# Mutating a minibinder for calmodulin-like protein 3

The target is calmodulin-like protein 3 from the lancelet Branchiostoma, and the sequence used here may cover just one domain of it.

Target sequence: MSEAEAVFKACDVDGDGHISTEELKSALTDLAIIPTDNLIQGIVSHYDEDGNGKLDFQEFEKLVNDLKTFGEVDPEEVINIFNAIDQDKSGYIDEEELRKAMAENFNTDDQTIKAMVKMADKDGDGKISVSEFVSVIQSMK

The binding site spans helices and loops in both halves of this chain, mixing hydrophobic side chains with polar and charged ones. Facing it is an 81-residue minibinder with three helices.

Starting binder: SSPYIKFILIIAFFTQAAAEAAEDPDVLGPILRDLQQVIEELQKMRGEMTRREKRMLLELEVRHNRNVARYERLKRERANQ

Folding the sequences together gives this model.
Amino acid sequence: MSEAEAVFKACDVDGDGHISTEELKSALTDLAIIPTDNLIQGIVSHYDEDGNGKLDFQEFEKLVNDLKTFGEVDPEEVINIFNAIDQDKSGYIDEEELRKAMAENFNTDDQTIKAMVKMADKDGDGKISVSEFVSVIQSMK
Amino acid sequence: SSPYIKFILIIAFFTQAAAEAAEDPDVLGPILRDLQQVIEELQKMRGEMTRREKRMLLELEVRHNRNVARYERLKRERANQ
């Protein structure tokens, strides 16, 4: 029995071949994932092909498999995005470049930008290198 | 055009960095609160995203919500000492 099949059978309490949103919340909780309403709605919207508000086994199996990878992003795509942020081509992203990139669509305050860079800055130089960015994204697989 | 891949990757980088951060809930909590706000802003824009971008946003949300569960556990463990 596959991992997805075992989880599905445990969640399909009624044995009707479908997981309701309530059963999906229980499954995520068992996986140590907070089952917020936005997450549940997003999962159902993306994977519920017939729009009945539930996931059958095939839809659920696809979800489980998709969660093992991060969007199938290849290294060239990640580097291109880094370069679009790294406007001075230093090989690093600093607070100002991050703020500018985020400001295109968000009103993120300065304290948030500073905290994010400080958390990710392993060597204390106030910057994020291209190698750190690529390595971290690729490790999310 | 659709710029959301850039934002999703930026936030994904910091979400993973938070997962690797120190075990101090006083350090982790403010970071996760800030990431939550940005992720919620991304969620409001889902209607403009491609199917691939929506999938990547879901994968980001799963990882963030796992970090929140970890944070809540760390808080409980501190309170029990």

All structures and effects on binding here come from computational prediction, and none has been measured. Each mutant is made from, and compared with, the best design so far, called the parent.

## Q16N+E41Y+R63T

What does Q16N+E41Y+R63T do to binding? It is predicted to weaken it. On binder helix 3, R63 lies against target F70 and M140 and hydrogen-bonds to the M140 backbone, whereas threonine finds no lasting partner. That may be the cost, since binder N16 keeps its neighbors and Y41 adds a hydrogen bond to target N105.

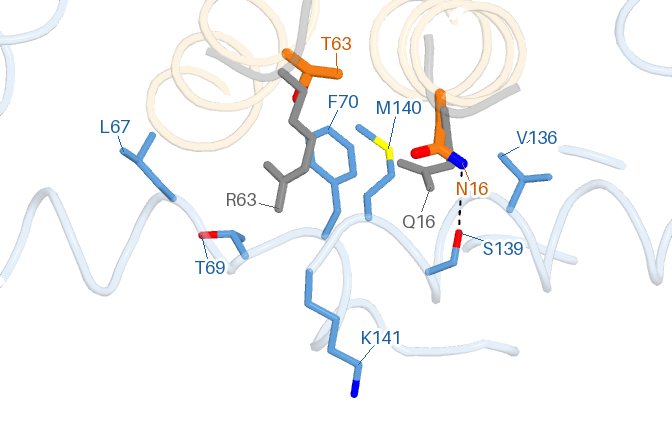
R63T and Q16N near target F70, V136 and M140, with old side chains gray, new ones orange and target residues blue. Here and below, any dashes link polar atoms that lie close in one sampled model; the text goes by what most predictions agree on, which may be fewer bonds.

## F7Y+I11Q+F14Q

How does F7Y+I11Q+F14Q affect the binder? It severely impairs predicted binding, leaving no reliable placement. In the parent, these helix 1 residues meet target F106, M102 and the pocket around L98 and I128, respectively. Polar replacements probably suit those greasy surfaces poorly.

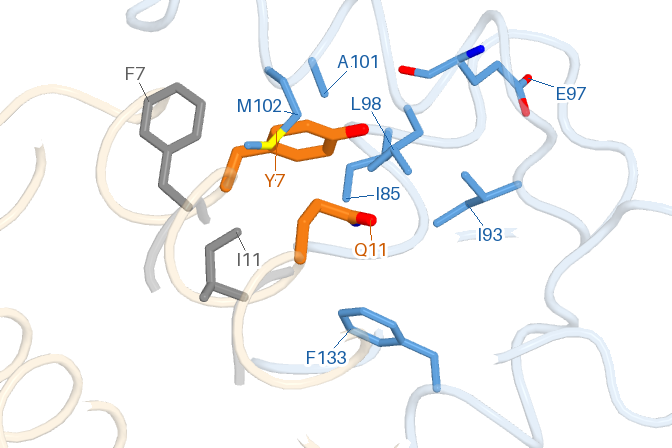
F7Y and I11Q laid onto the parent's pose, near target I85, L98 and M102.

## L9A+R55M+R63S

Is L9A+R55M+R63S a gain-of-binding mutant? No, it is predicted to lose binding. Alanine gives up binder L9's contacts with target F70, V73, I81 and I137. Binder M55 cannot keep the salt bridge to target D66, S63 loses arginine's contacts, and the pose shifts. Any of these could contribute.

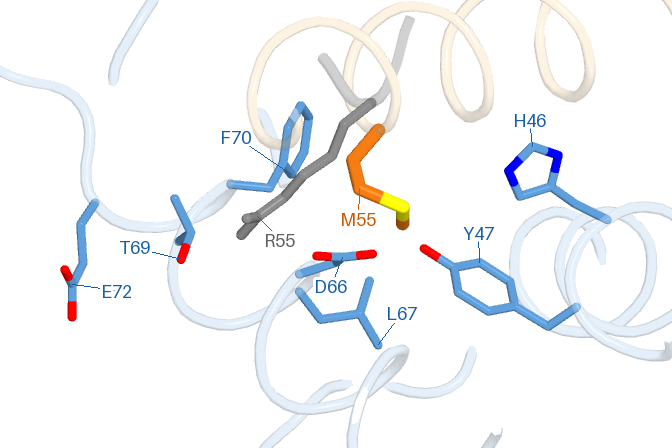
R55M near target Y47, D66 and T69.

## F13Y+M56I+V68S

What happens to binding with F13Y+M56I+V68S? It weakens in the prediction, and the binder sits differently. Binder F13 nestles among target A120, I128, F133 and V136, but tyrosine instead hydrogen-bonds to the S139 and M140 backbones, perhaps because its hydroxyl is costly to bury. Binder I56 and S68 also shed hydrophobic contacts.

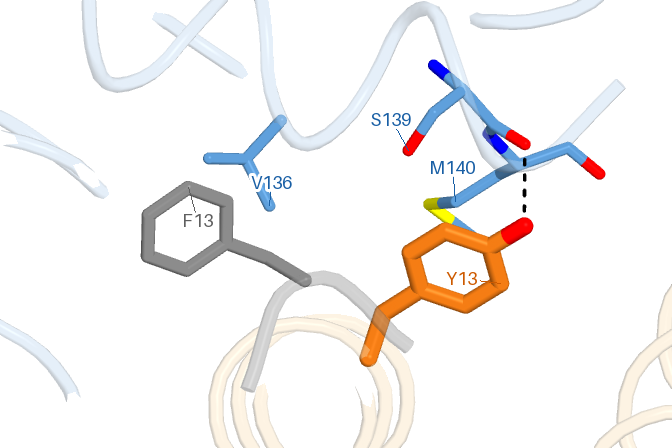
F13Y near target V136, S139 and M140, with the parent laid onto the new pose.

## I8F+E59I+V62L

How does I8F+E59I+V62L change binding? It enhances predicted binding. On helix 3, I59 trades a hydrogen bond to the target backbone for contact with target D66 and L67, keeping F70. Binder L62 retains target I33, L39 and L67 and also reaches I43. Fuller hydrophobic packing is a plausible reason, though binder F8 loses touch with target F70. This mutant becomes the parent.

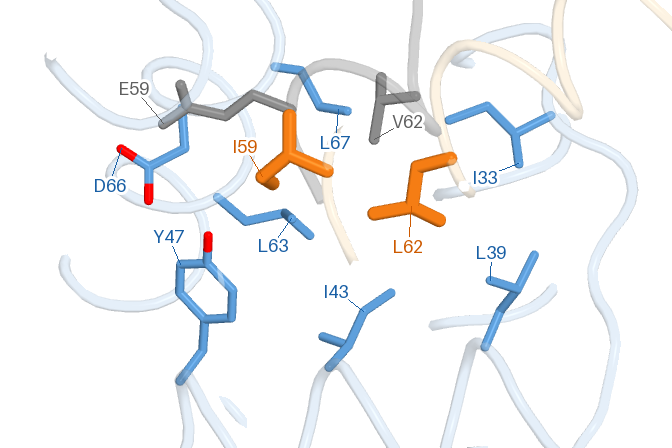
V62L and E59I among target I33, L39, I43 and L67.

## K6V+F14Y+R55L

Does K6V+F14Y+R55L count as a gain? No, predicted binding falls sharply, and the pose becomes uncertain. The mutations remove salt bridges from binder K6 to target E104 and from binder R55 to target D66. They also add a hydroxyl to a ring that sat in a hydrophobic pocket. These possible costs cannot be separated.

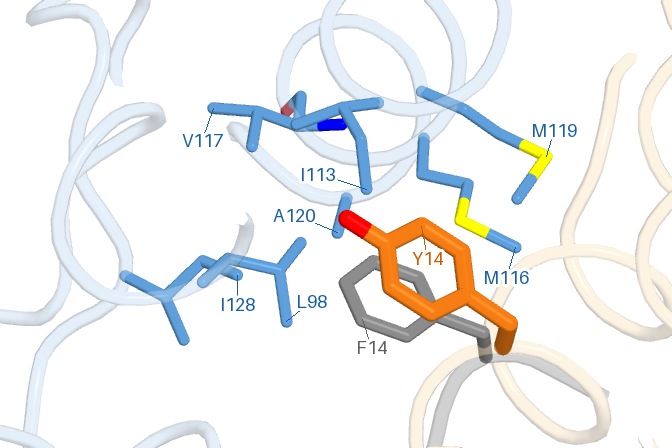
F14Y laid onto the parent's pose, near target L98, M116, A120 and I128.

## F13M

What does F13M do to binding? Nothing notable; predicted binding holds steady. Methionine touches the same target residues as phenylalanine: A120, I128, F133 and V136. A flexible hydrophobic chain apparently substitutes for the ring. The parent stays as it is.

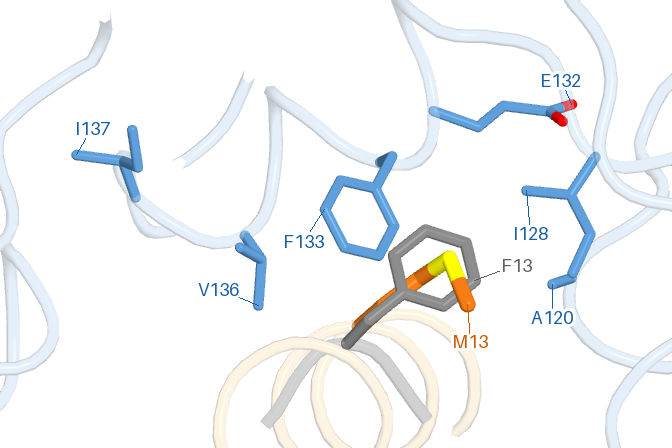
F13M among target A120, I128, F133 and V136.

## Y4K+F13M+Q16L

What is the effect of Y4K+F13M+Q16L? Modelled binding improves, and the pose shifts. Binder M13 now faces target F70, V73, I137 and M140, while L16 leaves target V136 for F70 and M140. Binder K4 only grazes target N105, and the unchanged F7 gains target I81, I85 and A101.

Since F13M alone is neutral, the gain probably needs at least one of its companions, perhaps to reseat helix 1. All three mutations pass into the new parent.

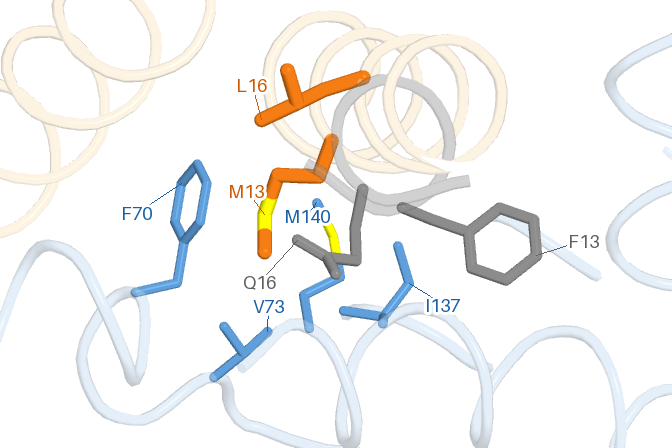
F13M and Q16L near target F70, V73, I137 and M140, with the previous binder laid onto the new pose.

## M13S+R33A+K54Q

Should M13S+R33A+K54Q be considered a gain? No, it is predicted to be neutral, and the parent stands. Binder S13 keeps only target F70, A33 loses a salt bridge to target D109, and Q54 just brushes target H46. The contacts do not explain why these losses are tolerated.

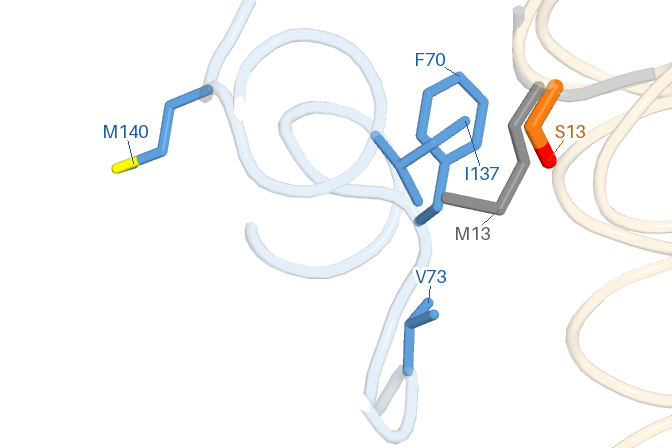
M13S near target F70, V73, I137 and M140.

## K4Y+F8I+I59S

What does K4Y+F8I+I59S do to binding? It is expected to weaken it. Binder S59 hydrogen-bonds to the target T69 backbone but gives up D66 and L67. Binder I8 loses target N105, which Y4 now engages. The new hydrogen bonds seem not to repay the lost packing.

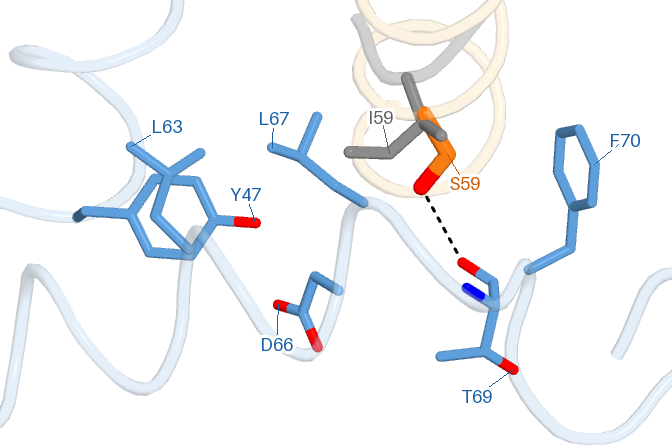
I59S near target D66, L67, T69 and F70.

## D34K

How does D34K affect binding? It impairs predicted binding. On helix 2, D34 hydrogen-bonds to target T112 and the D109 backbone. Lysine bonds instead to target T108 and the N107 backbone, and stretches toward M102 and F106. The short carboxylate probably fits better where this target loop enters a helix.

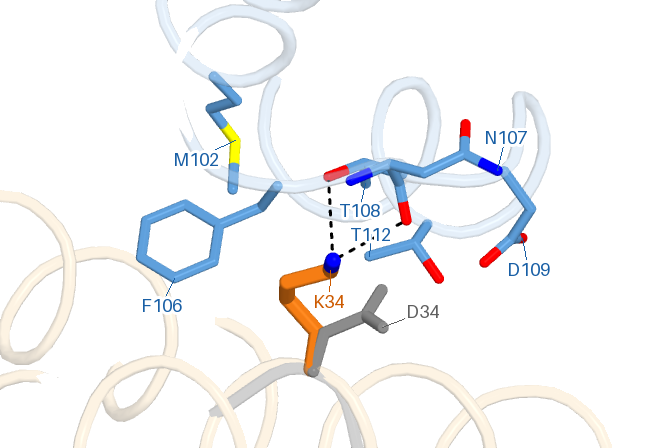
D34K near target N107, T108, D109 and T112.

## P30T

Is P30T a gain-of-binding mutation? Yes, it is predicted to gain binding. This helix 2 proline touches target D109, and its backbone hydrogen-bonds to T112. Threonine keeps D109 and both touches and hydrogen-bonds to target Q111. A small polar side chain seems to suit this polar patch, and T30 joins the parent.

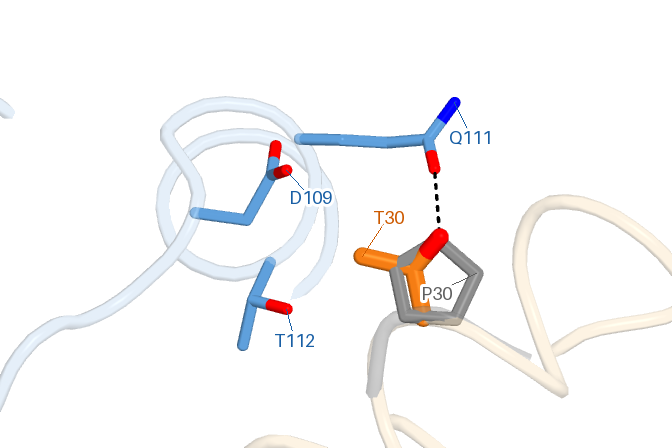
P30T beside target D109, Q111 and T112.

## F14W+R51K+N65S

What happens to binding with F14W+R51K+N65S? The prediction hardly moves, so the parent is kept. Binder W14 stays in the target pocket, exchanging M119, V136 and I137 for L98 and a hydrogen bond to the M116 backbone. Binder K51 still touches target H46, and S65 still bonds to the target I34 backbone. The pocket appears to accept a larger ring.

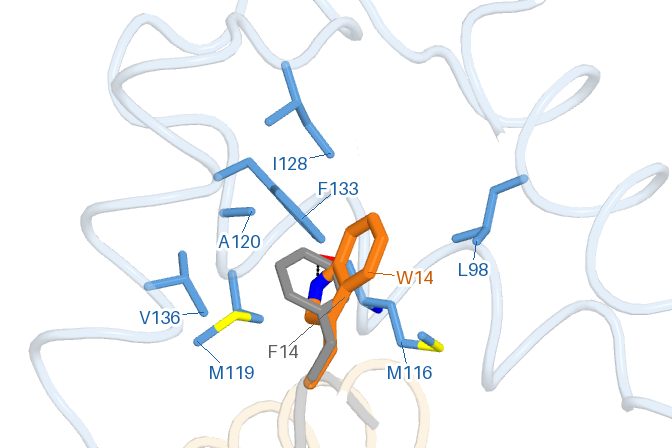
F14W among target L98, M116, I128 and F133.

## T15I+V38M+R66A

How does T15I+V38M+R66A change binding? Computed binding declines. Binder I15 settles more firmly against target M102 and M116, and M38 keeps target F106, but A66 scarcely reaches target A32 and I33, where arginine rests. That retreat may contribute, as may binder L16 losing target F70 and binder L62 losing target I43.

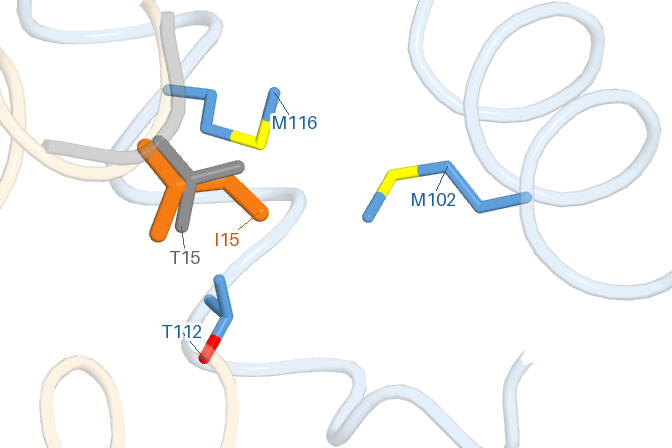
T15I near target M102, T112 and M116.

## F14M+L62M+R66L

Does F14M+L62M+R66L gain binding? No, the prediction is a loss. Binder M14 keeps target F133, V136 and I137 but lets go of M116, M119, A120 and I128. Binder M62 swaps target I33 for L63, and L66 loses target A32. An underfilled pocket around binder position 14 is one plausible cause.

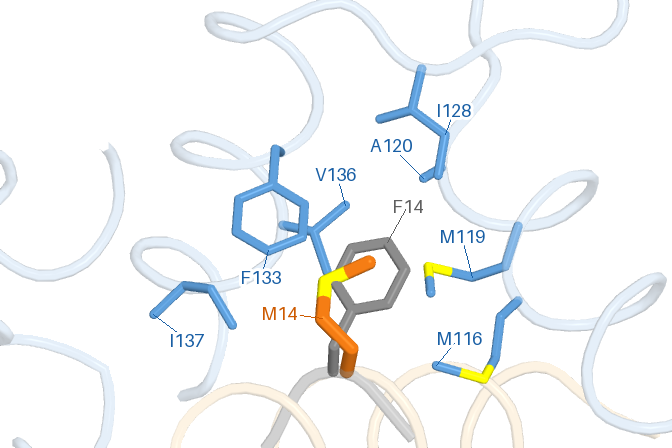
F14M among target M116, I128, F133 and I137.

## L62Y

What does L62Y do to binding? It weakens modelled binding. Leucine fits among target I33, L39, I43 and L67, whereas tyrosine retains only I33 and L67. With no other mutation involved, this suggests that the aliphatic pocket is a poor match for a bulky ring with a polar tip.

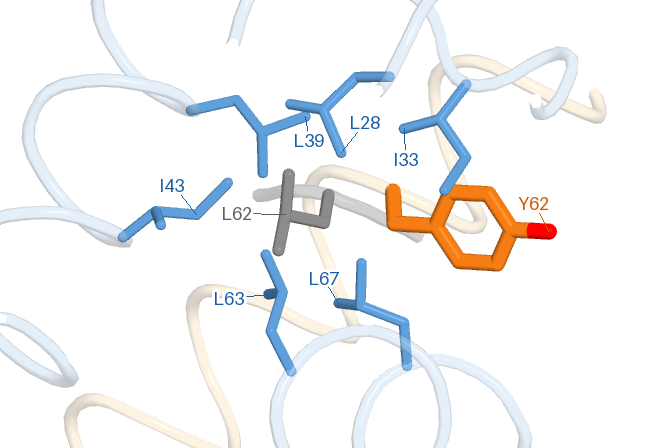
L62Y among target I33, L39, I43 and L67.

## M13F+T30P+Q37E

What is the effect of M13F+T30P+Q37E? It is predicted to impair binding. Binder F13 reaches only target F70, though serine does the same in a neutral mutant. Helix 2 may matter more: P30 undoes a favorable mutation and loses target Q111, while E37 drops glutamine's hydrogen bond to the target N107 backbone.

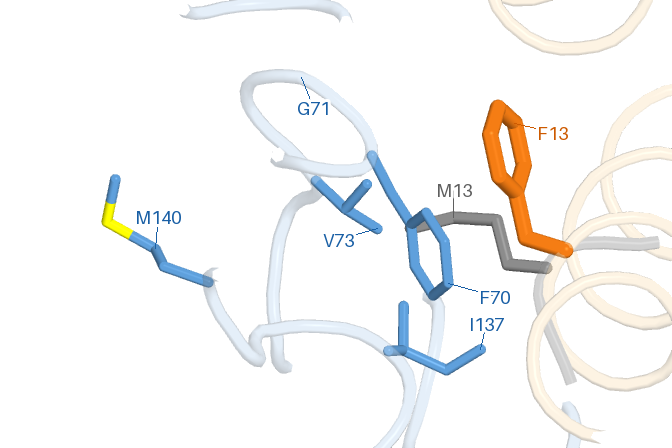
M13F near target F70, V73, I137 and M140.

## F14Y+A21V+L62R

Should F14Y+A21V+L62R count as a gain? No, predicted binding drops. Binder R62 forms a salt bridge with target E3 but abandons L39 and I43, probably a poor trade. Binder Y14 keeps most of its pocket, losing target I128, and V21 stays against target M119.

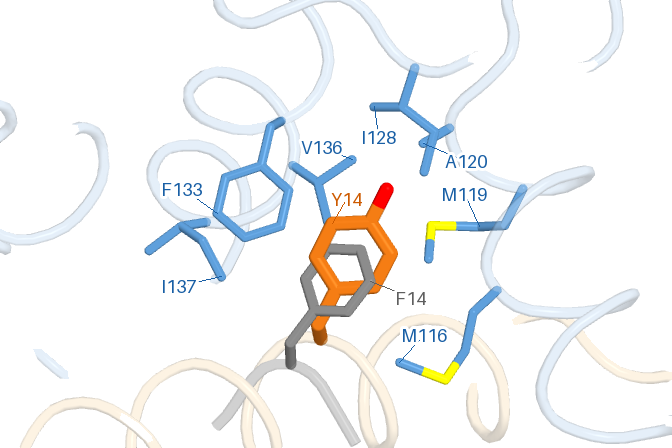
F14Y among target M116, M119, I128 and F133.

## F8L+E20A+E41L

What does F8L+E20A+E41L do to binding? It is computed to weaken it. Binder L8 loses target N105 while L41 picks it up, and both keep target F106. Binder A20 gives up a glancing contact with target M140. These modest changes offer no clear explanation.

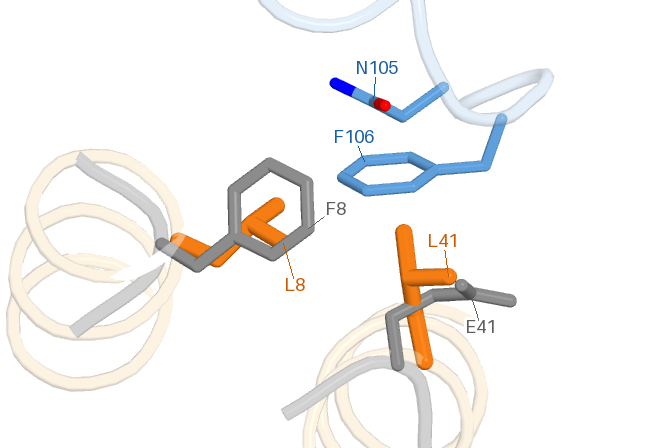
F8L and E41L beside target N105 and F106.

## What this target wants from a binder

The best design is the P30T mutant, which carries Y4K+I8F+F13M+Q16L+P30T+E59I+V62L relative to the start. It is predicted to bind far better than the starting binder, with a confidently modelled interface.

Final binder: SSPKIKFFLIIAMFTLAAAEAAEDPDVLGTILRDLQQVIEELQKMRGEMTRREKRMLLILELRHNRNVARYERLKRERANQ

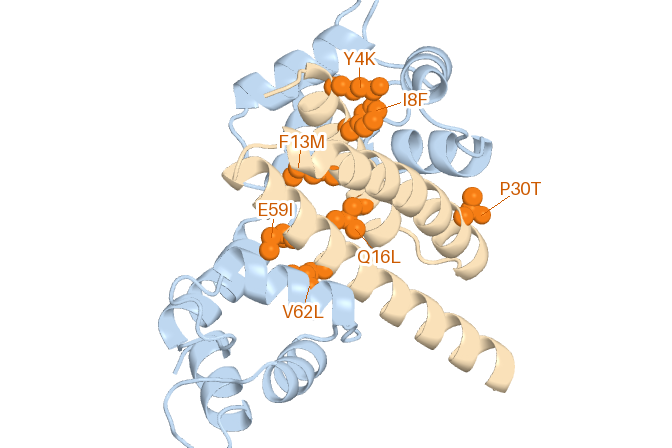
The final complex, with the target pale blue, the binder pale orange and side chains that differ from the start as orange spheres.

On binder helix 1, the predictions favor a broad hydrophobic face built from F7, F8, I10, I11, F14 and L16. Position 14 appears to want a large aromatic, phenylalanine or tryptophan, for the target pocket around M116, I128 and F133. Mutants with glutamine, methionine or tyrosine there all fare worse, though each carries other mutations. Binder position 13 seems more forgiving.

On helix 2, they favor short polar side chains: T30 and D34 hydrogen-bond to the target stretch from D109 to T112. Proline at 30 and lysine at 34 each do worse in direct comparisons.

On helix 3, they favor branched aliphatic residues, with L58, I59 and L62 covering target I33, L39, I43, L67 and F70. Nearby, binder R55 pairs with target D66 and R63 bonds to the target backbone, and every mutant that replaces either arginine fares worse, always alongside other changes. Tyrosine at binder position 62 is best avoided, and arginine and methionine look doubtful there. Across the interface, the predictions tend to disfavor gaining a polar contact at the expense of hydrophobic packing.